The starting design is a helical minibinder of 75 residues, modelled against a bacterial HicB family protein. Its first helix lies across the target's strands and reaches onto a target helix, while its fourth helix rests farther along that same helix.

Target sequence: MKYAIVVAFSDEDEGYIATVPELPGCSAFGDTEEDAIKEVKIAASLWLSAATKAGRKAPEPIVEKQFKGRFPLRLPGDLRRKLELEAKRKGVSLNQLILQRIA

Starting binder: MSRRAIRKIEYKFRRFAATADLEIAEEIRSELSKEDIKEIHSDFAERQVSGIEDEDMKQAILDEFEKMIRIILGQ

On binder helix 1, R3, R4, R7 and K8 form salt bridges with an acidic patch made of the target's E12, D13 and D31. On helix 4, M57 sits against the target's W47 and A51. Nearby, binder D54 and D56 pair with target R56, and binder E64 with target K53. All structures and outcomes here are computed, and none has been tested by experiment.

Is A60->Q harmful or helpful? Neither, according to the prediction. The alanine on binder helix 4 only grazes target A50 and A54. Glutamine rests against both and reaches target K53, but the added contact brings no clear benefit, and the starting design stays.

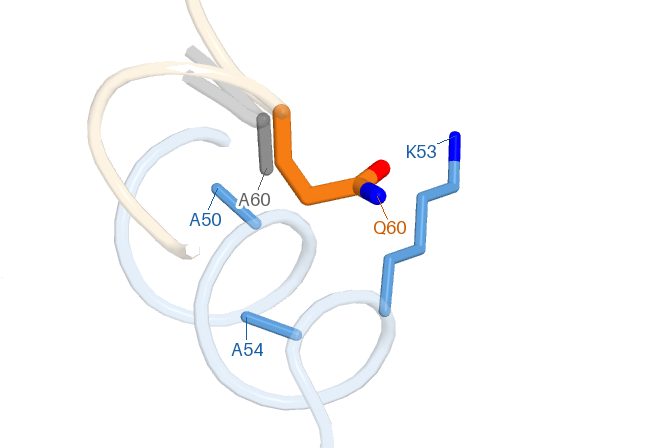
A60->Q beside target A50, K53 and A54, with the old side chain gray, the new one orange and the target's residues blue. The close-ups each come from a single predicted structure, whose polar contacts are dashed; the text counts only contacts that most of the models share.

Would a colleague be right to expect poorer binding from R15->N + D43->E? No, predicted binding is comparable. Binder R15 brushes target E39 and I42, and asparagine brushes only I42. Position 43, on binder helix 3, makes no lasting contact with either side chain. Neither substitution is kept.

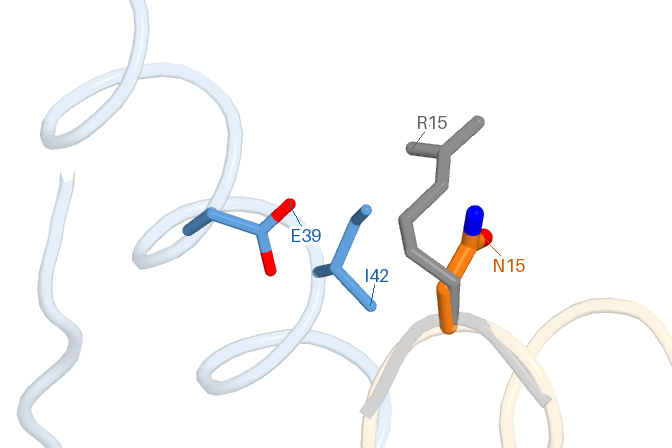
R15->N near target E39 and I42.

Does R7->M + D54->Y help or hurt? It hurts in the model. Binder R7 lay against target D13 and F29, forming a salt bridge with D13, while binder D54 paired with target R56. The mutant cannot be placed reliably, so its contacts are unknown, but removing two charge pairs is a plausible cause.

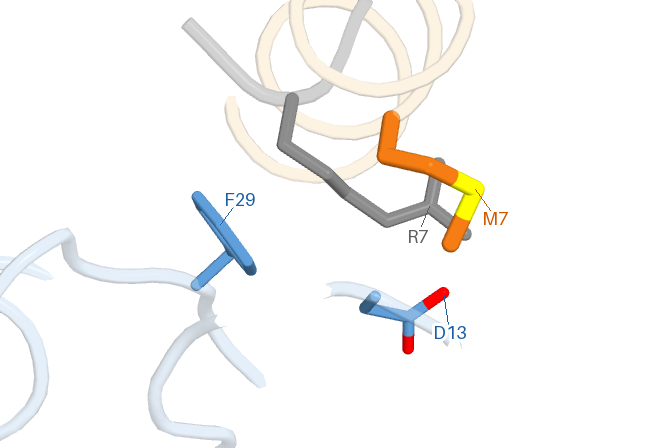
R7->M with target D13 and F29.

Should K8->R + D56->E count as a gain in binding? No, it is predicted to be neutral. Both substitutions preserve charge, and both salt bridges survive: binder position 8 to target D31, and binder position 56 to target R56. The starting design remains the best so far.

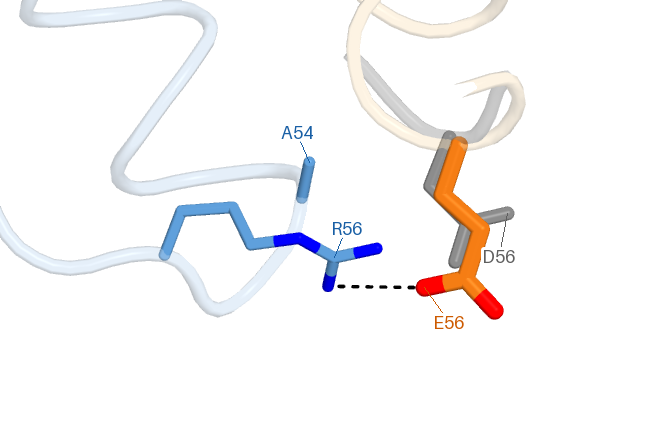
D56->E with target A54 and R56.

Does the M57->R mutant bind more tightly or more loosely than the best design so far? More loosely, the prediction says. Methionine lay against target W47 and A51, and with arginine the model finds no dependable arrangement. A charged group probably suits this nonpolar patch poorly, especially with the target's positive R56 close by.

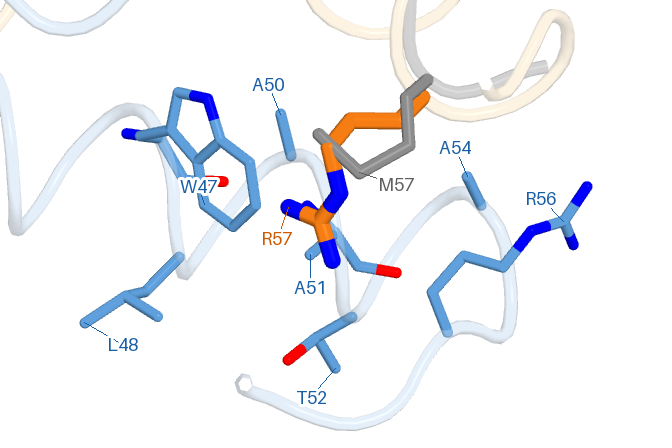
M57->R laid onto the earlier design's pose, among target residues including W47, A51 and R56.

Does A18->M + M57->A damage binding? It does; predicted binding suffers. Binder A18 only skimmed target I42 and L46, while M57 covered target W47 and A51. No trustworthy pose emerges for the mutant. Alanine may leave that patch bare, or the new methionine may crowd the target helix.

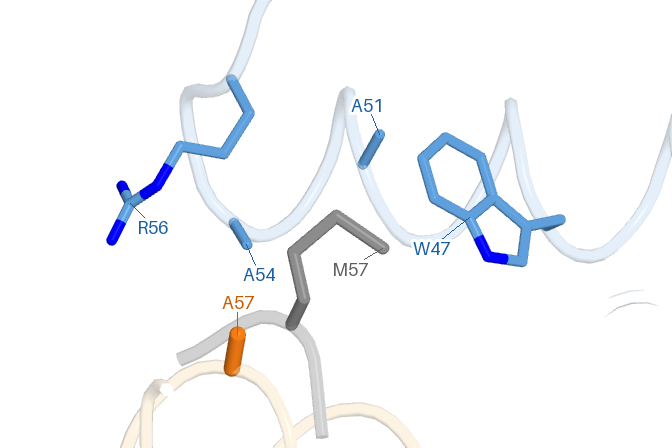
M57->A laid onto the earlier design's pose, with target W47, A51, A54 and R56.

Is R15->K + M57->L harmful or helpful? Neither, as modelled. Lysine gives up the arginine's faint contacts, and leucine takes over from methionine against target W47 and A51. Another sizeable hydrophobic residue seems acceptable at binder position 57, though the pair is not carried forward.

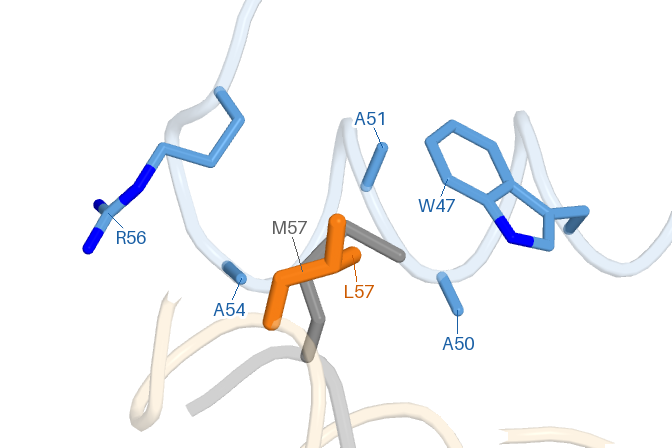
M57->L with target W47, A50, A51, A54 and R56.

Would a colleague be right that R14->M + M57->I weakens binding? No, it is predicted to bind more strongly, and it becomes the best design so far. Methionine loses the arginine's hydrogen bond to the backbone of target S27 but stays against target I42 and A43. Isoleucine holds on to target W47 and A51 and adds R56. Binder I61 also reaches target W47, and binder R15 pairs with target E39. A better nonpolar fit along the target helix could explain the gain, but neither substitution can be credited alone.

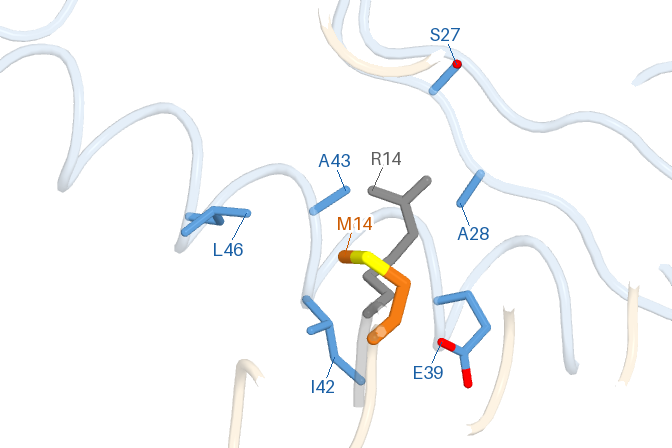
R14->M with target S27, A28, E39, I42, A43 and L46.

Does I52->W help or hurt? It is predicted to hurt badly. I52 sits in a binder loop, against target G25, and the tryptophan mutant has no convincing placement. The large ring system probably cannot fit where the two chains come so close.

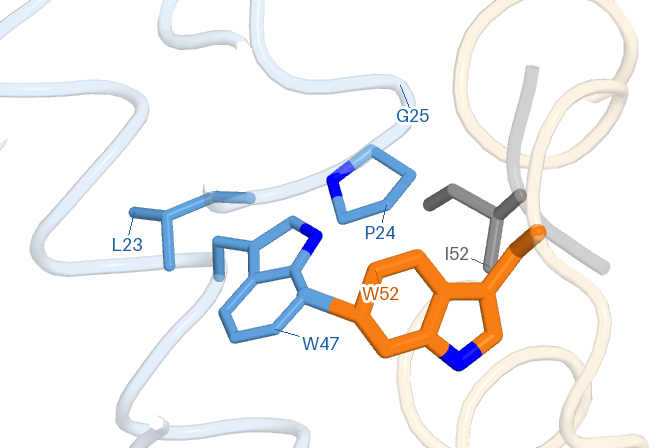
I52->W with target L23, P24, G25 and W47.

Should I52->F + D54->Q be considered a gain in binding? No, the computed loss is large. Binder I52 touched target G25 and binder D54 paired with target R56; where their replacements sit is uncertain. The result fits the idea that position 52 has no room for an aromatic ring, although the missing charge may contribute.

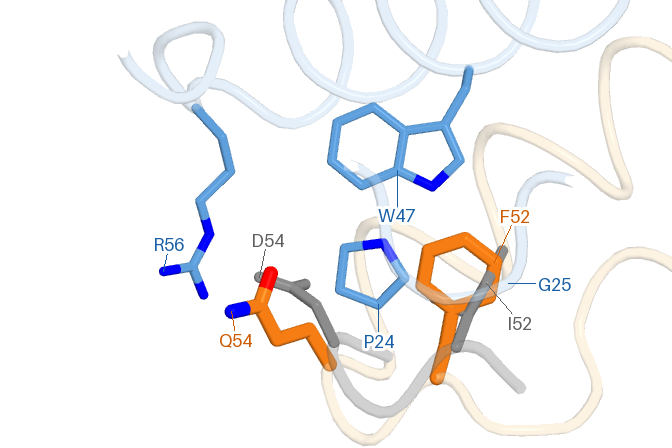
I52->F + D54->Q with target P24, G25, W47 and R56.

Does R15->H + D56->E bind more tightly or more loosely than the best design so far? More tightly in the prediction, and both substitutions are kept. Histidine trades a salt bridge with target E39 for a hydrogen bond and leans on target I42. Glutamate retains the salt bridge to target R56 and now also lies along it. Closer packing may outweigh the loss of binder K8's bridge to target D31, but the two substitutions' shares are unclear.

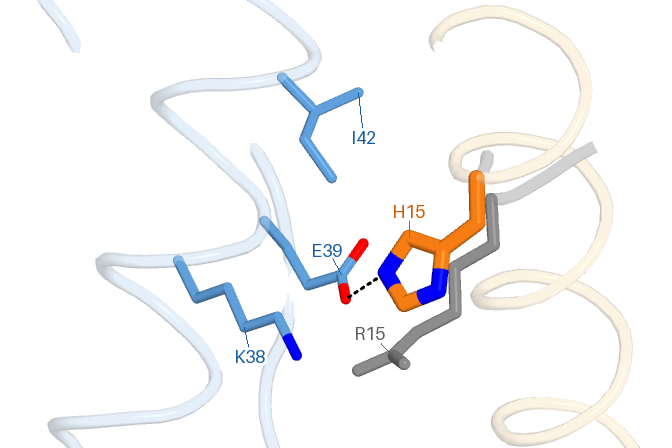
R15->H with target K38, E39 and I42.

Does Y11->F + E56->D damage binding? It does; modelled binding weakens. Binder Y11 touched target G30 and E39 and hydrogen bonded to the backbone of target D31. Phenylalanine, lacking the hydroxyl, keeps only E39. Aspartate still pairs with target R56, so the lost hydrogen bond is a likely suspect, though the shorter acid could matter too.

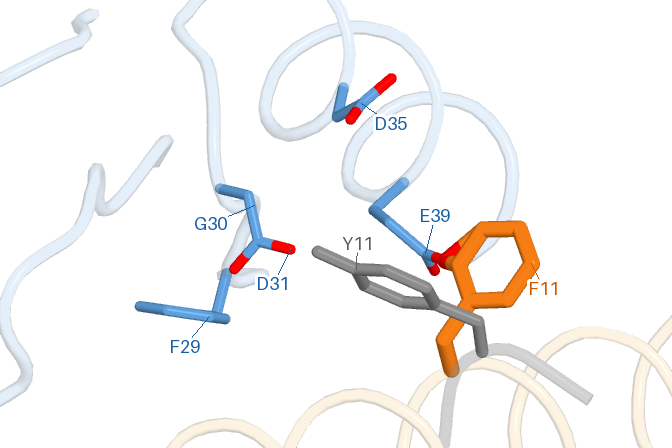
Y11->F with target F29, G30, D31, D35 and E39.

Is Y11->N harmful or helpful? Very helpful, by the prediction, and this mutant becomes the best design so far. Asparagine still touches target E39, but its hydrogen bond goes to the backbone of target F29 instead of D31. Binder R4 now also rests on target F29, and binder R3 pairs with target E12. A short polar side chain may let helix 1 settle more snugly against the target strand.

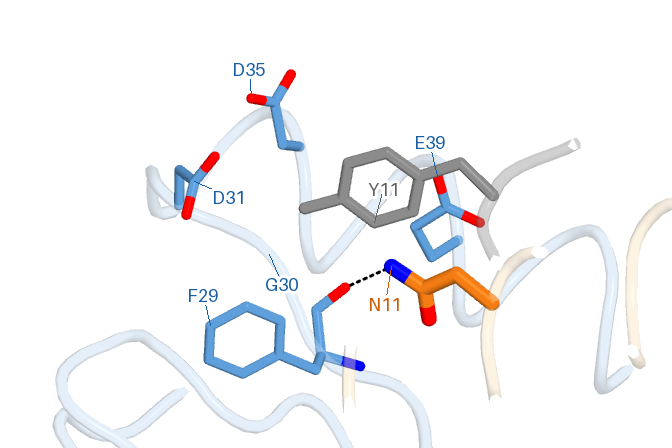
Y11->N with target F29, G30, D31, D35 and E39.

Would a colleague be right to expect weaker binding from R4->H + E56->V? No, computed binding is comparable, and the pair is not kept. Histidine replaces the salt bridge to target D31 with a hydrogen bond, stays on target F29 and adds E14. Valine touches target R56, as glutamate did, which suggests that binder position 56 can do without a charge here.

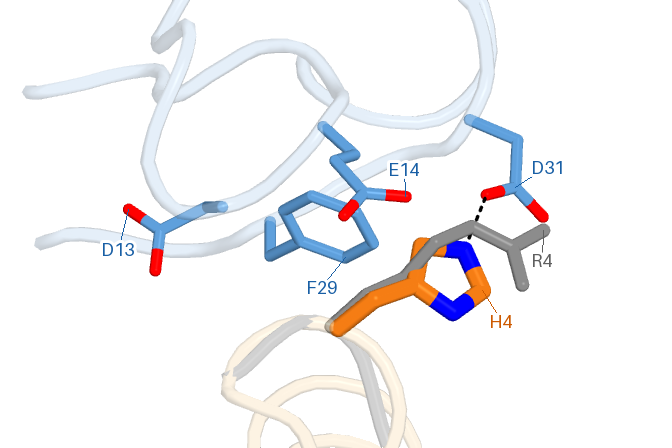
R4->H with target D13, E14, F29 and D31.

Does R7->V + S50->Y help or hurt? It hurts greatly in the model. Binder R7 spanned target D13, I17 and F29, with a salt bridge to D13, whereas valine reaches only F29. In the binder loop, S50 made a backbone-to-backbone hydrogen bond with target G25, which tyrosine scarcely meets. Either loss could be costly.

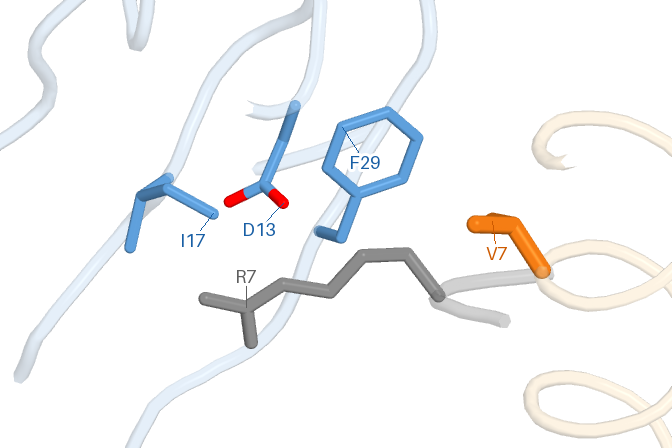
R7->V with target D13, I17 and F29.

Should H15->R + Q48->R count as a gain in binding? No, the predicted effect is neutral. Arginine at 15 turns the hydrogen bond with target E39 back into a salt bridge. On binder helix 3, arginine at 48 still bonds to target S27, but its backbone partner shifts from S27 to G25. These look like even trades, and neither is kept.

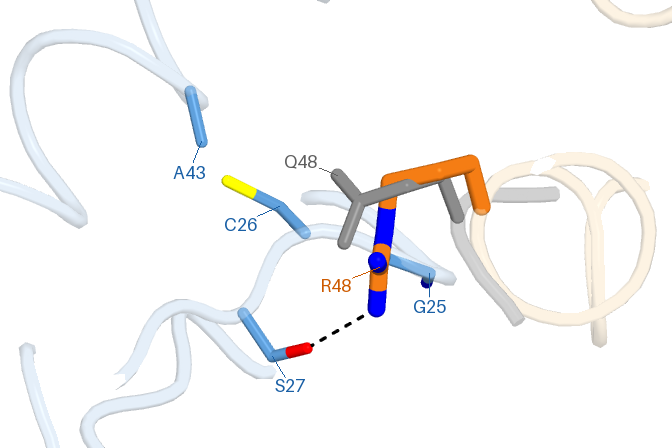
Q48->R with target G25, C26, S27 and A43.

Does R7->K + N11->K bind more tightly or more loosely than the best design so far? Far more loosely, as predicted. Lysine at 7 keeps the salt bridge to target D13 but misses I17. Lysine at 11 gains a bridge to target E39 but loses the bond to the F29 backbone, and binder R4 and K8 also leave target F29. Matching charges apparently cannot replace a close fit on the strands.

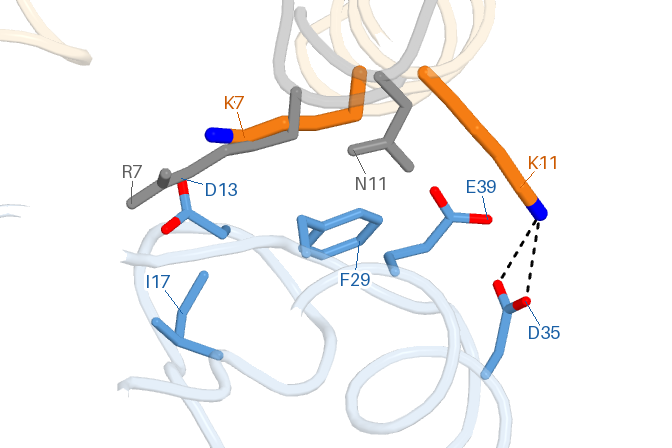
R7->K + N11->K with target D13, I17, F29, D35 and E39.

Does R7->T damage binding? It does; predicted binding falls sharply. Threonine hydrogen bonds to target D13 and touches F29, but the salt bridge and the I17 contact are gone. Farther away, binder Q48 and S50 lose their hydrogen bonds to target S27 and G25. This lone substitution suggests that the arginine helps position much of the binder.

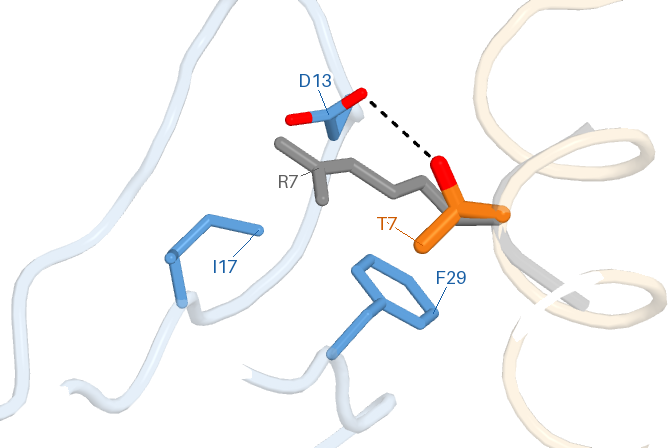
R7->T with target D13, I17 and F29.

The best design overall carries Y11->N + R14->M + R15->H + D56->E + M57->I. It is predicted to bind far better than the start, with a confidently modelled interface.

Final binder: MSRRAIRKIENKFMHFAATADLEIAEEIRSELSKEDIKEIHSDFAERQVSGIEDEEIKQAILDEFEKMIRIILGQ

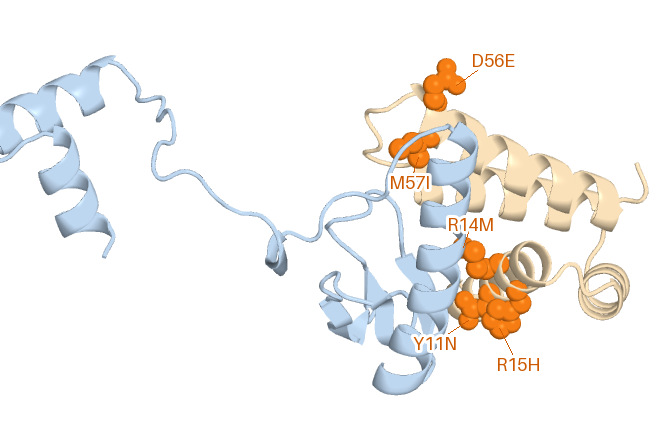
The whole final complex, with the target pale blue, the binder pale orange and the side chains that differ from the start as orange spheres.

Against this target, the predictions favor a binder that fits closely on the strand around target F29. The clearest preferences are arginine at binder position 7, spanning target D13, I17 and F29, and asparagine at 11, bonding to the strand's backbone. Basic residues at binder positions 3, 4 and 8 complement the acidic patch, while binder Q48 and S50 hydrogen bond to target S27 and G25.

Along the target helix, the favored design places methionine at binder position 14 against target A43 and L46, histidine at 15 beside target E39, and a sizeable hydrophobic residue such as isoleucine at 57 against target W47 and A51. Binder D54 and E64 meet the target's R56 and K53, and binder positions 15, 56 and 60 appear fairly tolerant. The predictions argue against replacing the binder's R7, giving up the backbone hydrogen bond at 11, putting an aromatic ring in place of I52, or making position 57 positively charged or, less certainly, very small.